Researcher: The target is a bacterial diversity-generating retroelement protein of the bAvd family.

Target sequence: MKDYRKLTIWKLSHTLALNVYSATKSFPKDELFGLTSQLRRAAMSIPANLAEGCGRNGDAELRRFAFIALGSASELDYEILLATDLGYLAKETGARLAEDTLQLRRMMGAFVSKLSP

Starting nanobody: EVQLVESGGGLVQPGGSLRLSCAASGFTFSFNIMSWVRQAPGKGLEWVATIYPGDGGTDYVDSVKGRFTISRDNAKKSLYLQMNSLRAEDTAVYYCAKLKFPSLEIDSRGQGTLVTVSS

Backbone model:
Amino acid sequence: MKDYRKLTIWKLSHTLALNVYSATKSFPKDELFGLTSQLRRAAMSIPANLAEGCGRNGDAELRRFAFIALGSASELDYEILLATDLGYLAKETGARLAEDTLQLRRMMGAFVSKLSP
Amino acid sequence: EVQLVESGGGLVQPGGSLRLSCAASGFTFSFNIMSWVRQAPGKGLEWVATIYPGDGGTDYVDSVKGRFTISRDNAKKSLYLQMNSLRAEDTAVYYCAKLKFPSLEIDSRGQGTLVTVSS
Repeated sequence: MKDYRKLTIWKLSHTLALNVYSATKSFPKDELFGLTSQLRRAAMSIPANLAEGCGRNGDAELRRFAFIALGSASELDYEILLATDLGYLAKETGARLAEDTLQLRRMMGAFVSKLSP
Repeated sequence: EVQLVESGGGLVQPGGSLRLSCAASGFTFSFNIMSWVRQAPGKGLEWVATIYPGDGGTDYVDSVKGRFTISRDNAKKSLYLQMNSLRAEDTAVYYCAKLKFPSLEIDSRGQGTLVTVSS
């Protein structure tokens, strides 16, 4: 088992999750159980799956959970687009979160490619 | 416009302490990974410490572990470096830096503040 707190990729994904929680604080109350909840769940799933993979035995399990995290990053990318198009995220904030999500996905892809199946 | 303004440098004897400050503006400070880097006379830039948003943690170059502490105050948009047990080799211009996500390369830095450790 590995300590997920020592992984740079986990630290970056945790940073993104905190930023999504911060950015969604001002969403309309009608979205509390809708888009607010969806964005936060997708964002936190990235570091959560990396942490779970670290708690399992071997690189193959870590690789499997990192792939699940990649899927959550893809969902987050769409939900940021939707929140921006609906006017819930300011364009600058939405663009920053979208760029951060894209770059994190690229880094996770490289991380996964280095792990043994 | 991103602005980073360092302060708190000066002349100090070996074994002494200094606290560096950095005032940030022009970007969402609380979203950003921040760092201190330094440049000794005639040398290249050396990474010193990094701090992540929230409780994402800190990292230090080995030569300063246990002596330096990086911290931030998101409400004041300020970054700090507490430097204790200073040594002559810590003499450098210290820069506050905003890092790129996720490469951790320097995105912006200030003009620096000079720290001189000498008898």

Modeller: All structures and binding outcomes here come from computation, not measurement.

Researcher: The first trial is Pro102Phe, in the binder's CDR3 loop, numbering each chain sequentially. What happens?

Modeller: The starting design, our first reference, has no reliable placement on the target, so the proline's contacts are unknown. The variant is less likely to bind, by the model. It is also unplaced, leaving the loss unexplained.

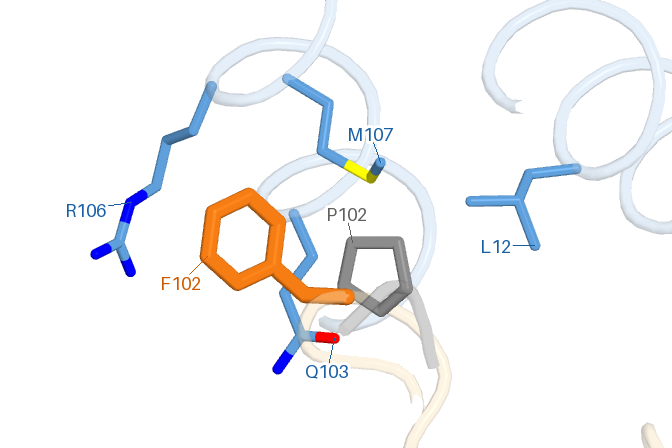
Pro102Phe near target Leu12, Gln103 and Met107, with the old side chain gray, the new one orange and target residues blue. In every panel, a dashed line is a polar contact in that particular model; a bond that most other predictions lack is treated as absent in the text.

Researcher: What about Phe101Arg, next door in CDR3?

Modeller: Phe101's partners are equally unknown. The model rates this variant less likely to bind. No dependable pose emerges, but a flexible, charged chain may be a poor substitute for an aromatic ring.

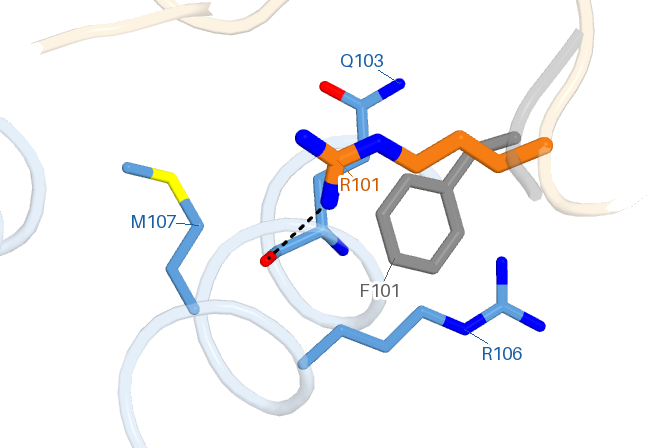
Phe101Arg near target Gln103, Arg106 and Met107, with the old binder laid onto the new pose.

Researcher: And Phe31Thr, in CDR1?

Modeller: No contacts can be assigned to Phe31 either. With threonine, predicted binding becomes less likely. Placement stays uncertain, so blaming the lost bulk is only a guess.

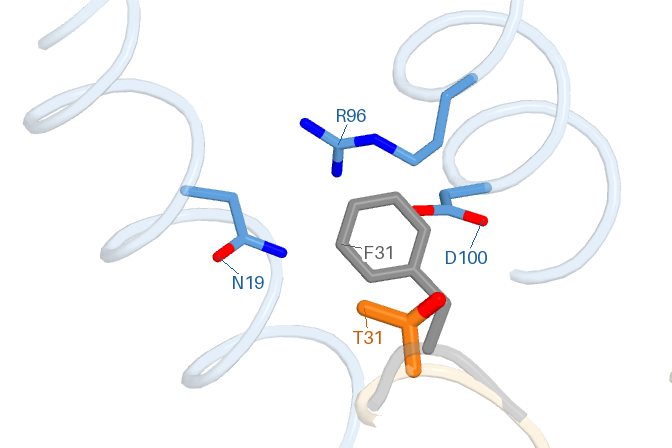
Phe31Thr near target Asn19, Arg96 and Asp100, overlaid on the new pose.

Researcher: Phe101Tyr adds a hydroxyl to that unplaced CDR3 ring. Does it matter?

Modeller: By the model, the variant is about as likely to bind as the reference, which stays. Its pose is unresolved too, though keeping the ring may be why tyrosine is tolerated.

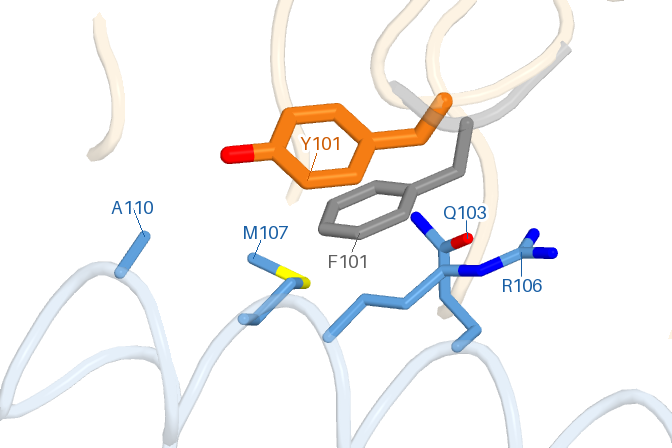
Phe101Tyr near target Gln103, Arg106 and Met107, overlaid on the new pose.

Researcher: How does Phe101Asn fare, with a small amide in that spot?

Modeller: It comes out less likely to bind in the prediction. There are no trustworthy contacts to compare, but the missing aromatic surface is a plausible cause.

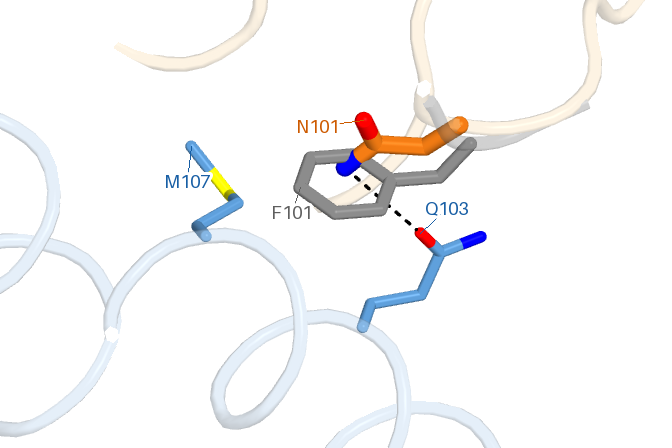
Phe101Asn near target Gln103 and Met107, overlaid on the new pose.

Researcher: Phe101Leu offers a branched hydrocarbon instead. What follows?

Modeller: The model makes binding less likely, again without a settled pose. Being hydrophobic is apparently not enough at this position.

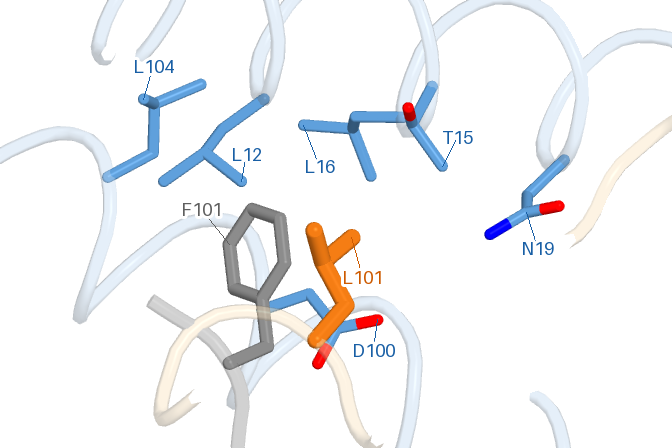
Phe101Leu near target Leu12, Thr15, Asp100 and Leu104.

Researcher: Back in CDR1, Phe31Trp enlarges a ring whose contacts are unknown. What does that do?

Modeller: This variant is far more likely to bind, by the model, and becomes the reference. The binder now has a well-defined position on the target's helices. Trp31 lies against target Asn19, Ser22, Ala23, Arg96 and Leu97, with a hydrogen bond to Ser22 and a backbone hydrogen bond to Asn19. The broad indole, which offers both nonpolar surface and a hydrogen-bond donor, probably anchors the binder on this mixed patch.

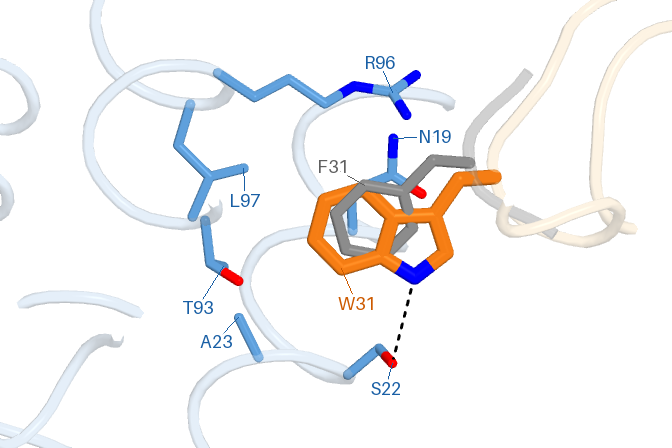
Phe31Trp among target Asn19, Ser22, Ala23, Arg96 and Leu97.

Researcher: With Trp31 carried forward, what about Leu104Ser in the binder's CDR3?

Modeller: That leucine only grazes target Thr8 and Leu12. Serine leaves the design far less likely to bind in the model, and the pose becomes uncertain. Such light contacts hardly explain the drop; perhaps leucine also supports the loop's shape.

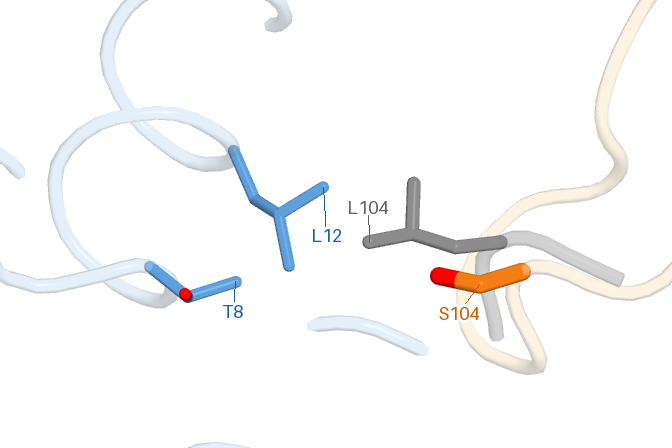
Binder Leu104Ser near target Thr8 and Leu12, laid onto the earlier pose.

Researcher: What does Phe101 touch in this reference, and how does Phe101Met do?

Modeller: The ring rests against target Leu12, Thr15, Asp100 and Leu104. Modelled binding is far less likely with methionine. It still meets Leu12, Thr15 and Asp100 but trades Leu104 for Leu16, while binder Trp31 gains target Thr93. A flexible chain presumably fills this largely nonpolar site less well than a flat ring, despite the new contacts.

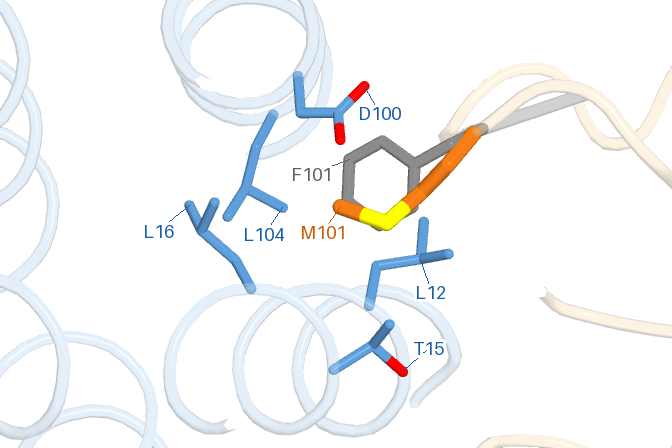
Phe101Met among target Leu12, Thr15, Leu16, Asp100 and Leu104.

Researcher: And Phe101Arg at that same site, now alongside Trp31?

Modeller: The model finds it far less likely to bind and cannot place it reliably. Target Asp100 could offer an opposite charge, but burying arginine among leucines probably costs more than that would repay.

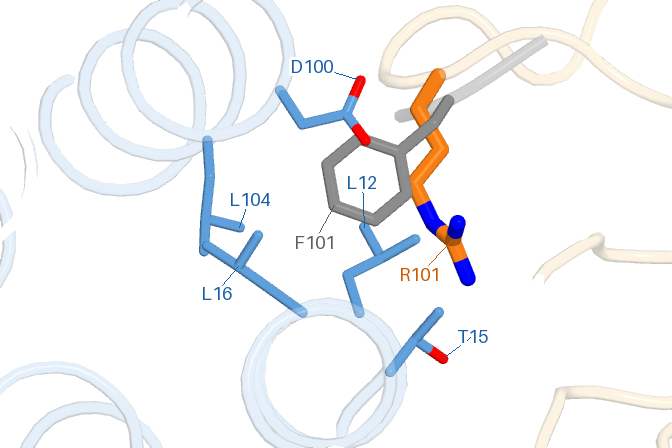
Phe101Arg near target Leu12, Asp100 and Leu104, laid onto the earlier pose.

Researcher: What if the replacement for that ring is Phe101Pro?

Modeller: Binding is predicted to be far less likely, with no clear pose. Proline lacks the ring's reach and restricts the backbone, and either could contribute.

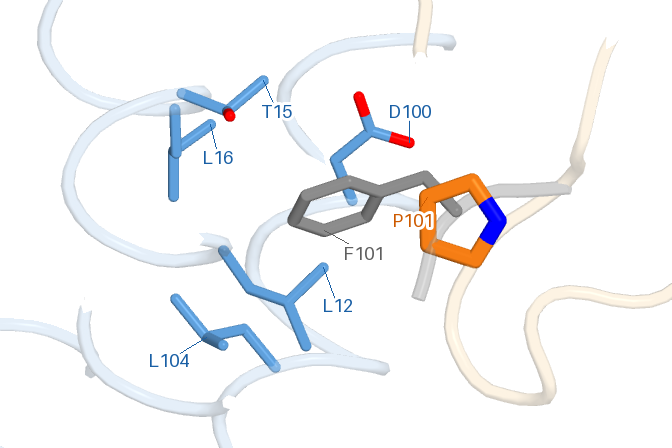
Phe101Pro near target Leu12, Thr15 and Leu104, laid onto the earlier pose.

Researcher: In CDR2, Pro53 sits against target Thr15. How does Pro53Asp compare?

Modeller: It is far less likely to bind, by the model, and loses its defined placement. Aspartate may put a charge where compact nonpolar packing is needed, or loosen a loop that proline stiffens.

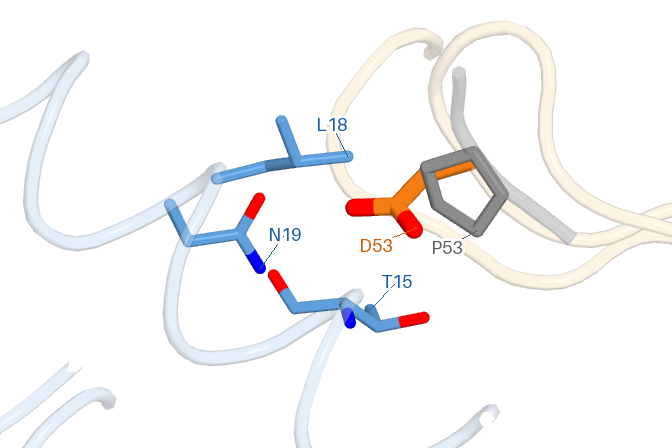
Pro53Asp near target Thr15, Leu18 and Asn19, laid onto the earlier pose.

Researcher: Gly56, also in CDR2, brushes target Trp10, Lys11 and His14. What does Gly56Asp do?

Modeller: Against this reference, the model judges it far less likely to bind. No firm pose remains, and glycine's faint contacts do not reveal why.

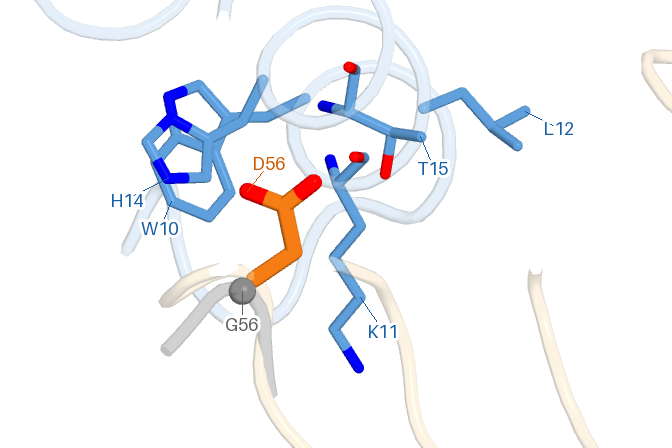
Gly56Asp near target Trp10, Lys11 and His14, laid onto the earlier pose.

Researcher: Asn32 in CDR1 hydrogen-bonds to target Arg96. What comes of Asn32Asp?

Modeller: The design becomes more likely to bind, by the model, so the reference now carries Trp31 and Asp32. The aspartate forms a salt bridge with Arg96. It is nearly the same shape as asparagine, so it probably adds charge attraction without disturbing the neighboring tryptophan.

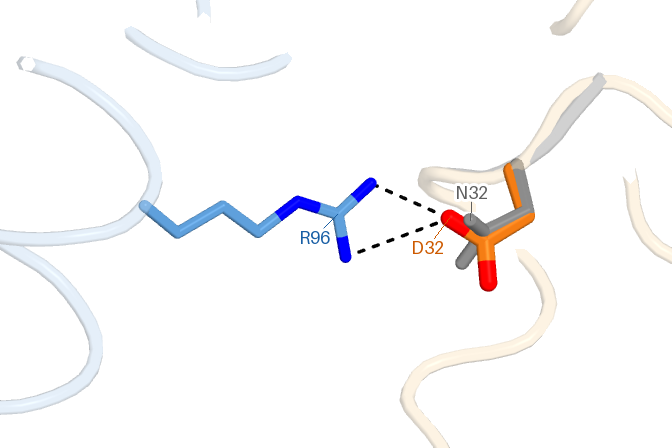
Asn32Asp beside target Arg96.

Researcher: How does Phe101Arg fare on this reference?

Modeller: Phe101 still contacts target Leu12, Thr15, Asp100 and Leu104. Arginine again makes predicted binding far less likely and the placement unreliable. The CDR1 salt bridge apparently cannot compensate for losing the ring.

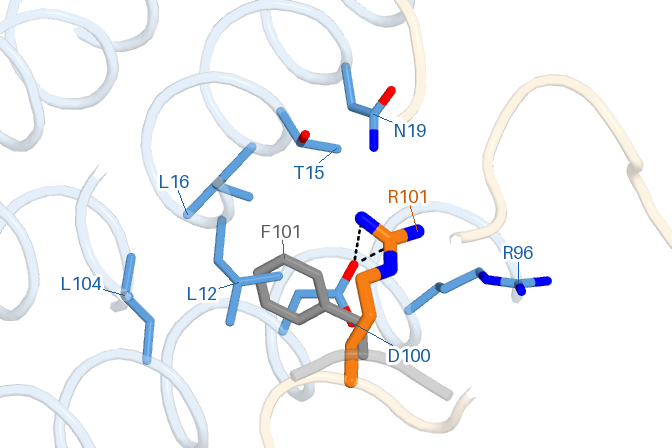
Phe101Arg near target Leu12, Thr15, Asp100 and Leu104.

Researcher: And Gly56Asp with Asp32 present, where the glycine still skims target Trp10, Lys11 and His14?

Modeller: This time the modelled likelihood of binding is about unchanged, and the reference keeps glycine. Asp56 makes no lasting target contact. Only Asn32Asp separates this trial from the earlier one, so the salt bridge may steady the complex enough to tolerate it. A replacement's effect can depend on the rest of the binder.

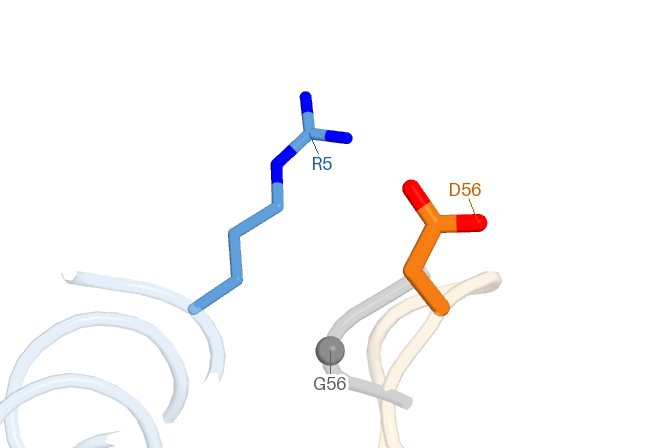
Gly56Asp with target Arg5, overlaid on the new pose.

Researcher: Pro102 in CDR3 nestles against target Leu12, Gln103 and Met107. What about Pro102Met?

Modeller: That design is far less likely to bind, by the model, and its position is unresolved. Since phenylalanine also did worse here, proline's compact shape or rigid backbone seems to matter more than hydrophobic bulk, perhaps by orienting binder Phe101.

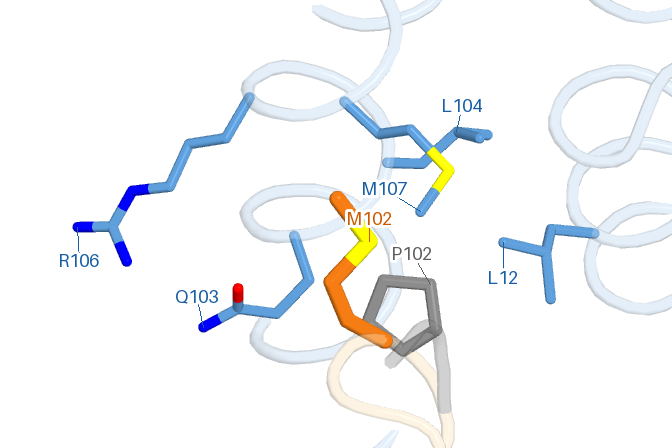
Pro102Met near target Leu12, Gln103 and Met107.

Researcher: Trp31Tyr changes the residue that spans target Asn19, Ser22, Ala23, Arg96 and Leu97. What is the result?

Modeller: The model ranks it less likely to bind, so tryptophan stays. Tyrosine touches target Leu18 and Ser22, without tryptophan's hydrogen bonds or its reach to Arg96 and Leu97. Binder Ile33 picks up target Thr15, and binder Pro53 picks up Leu18, but these apparently do not make up for the smaller ring.

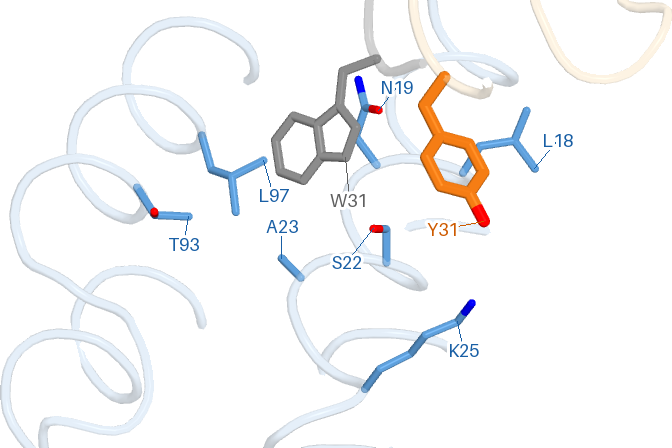
Trp31Tyr among target Leu18, Asn19, Ser22 and Leu97.

Researcher: Asp55 in CDR2 has no consistent contact with the target. What does Asp55Gly do?

Modeller: Binding is more likely, by the model, and the replacement joins the reference. Glycine has no consistent contact either, so the interface does not explain the gain. It might ease the loop's turn or remove an unhelpful charge.

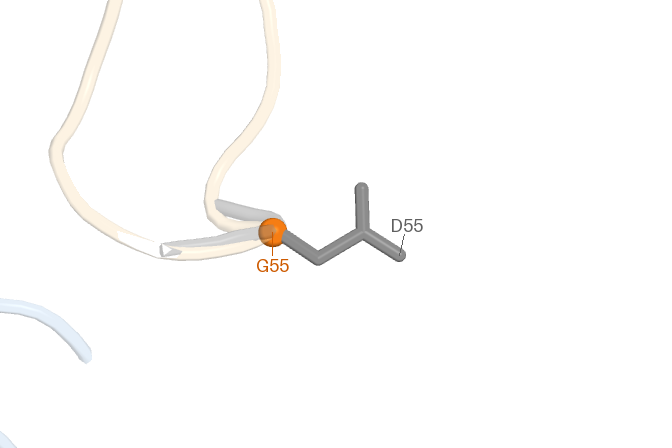
Asp55Gly, with no target residue close enough to be drawn.

Researcher: Which design is best overall?

Modeller: The one combining Phe31Trp, Asn32Asp and Asp55Gly. It has a confidently predicted interface and is far more likely to bind than the start, by the model.

Its sequence: EVQLVESGGGLVQPGGSLRLSCAASGFTFSWDIMSWVRQAPGKGLEWVATIYPGGGGTDYVDSVKGRFTISRDNAKKSLYLQMNSLRAEDTAVYYCAKLKFPSLEIDSRGQGTLVTVSS

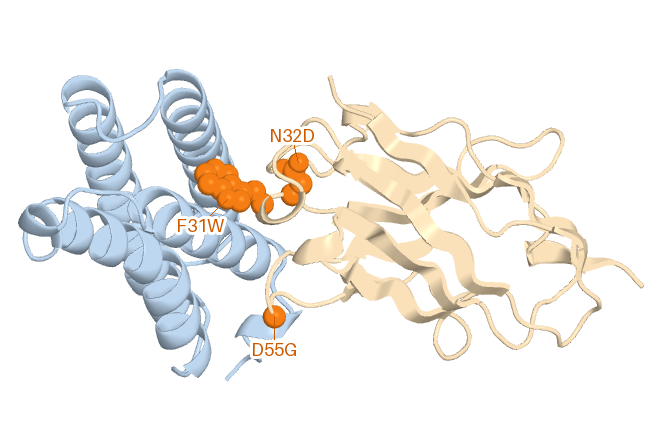
The whole final complex, with the target pale blue, the binder pale orange and side chains that differ from the start as orange spheres.

Researcher: So what does this target want from a binder?

Modeller: The predictions favor aromatic anchors on its helices. Binder position 31 prefers tryptophan, packing and hydrogen-bonding around target Asn19 and Ser22. Position 101 prefers phenylalanine, against target Leu12 and Leu104; tyrosine matches it, but that comparison lacks a reliable pose. Compact prolines suit position 53, against target Thr15, and position 102, against target Leu12, Gln103 and Met107.

Acidic side chains are favored where they have a partner: binder Asp32 pairs with target Arg96, and binder Asp59 with target Lys11. Binder Tyr52 also leans on Lys11, though no trial tests positions 52 or 59. Glycine is favored at 55, is the safer choice at 56, and binder Leu104 is worth keeping despite its light contact.

The predictions argue against smaller residues at 31, nonaromatic ones at 101, bulky ones at 102 and aspartate at 53.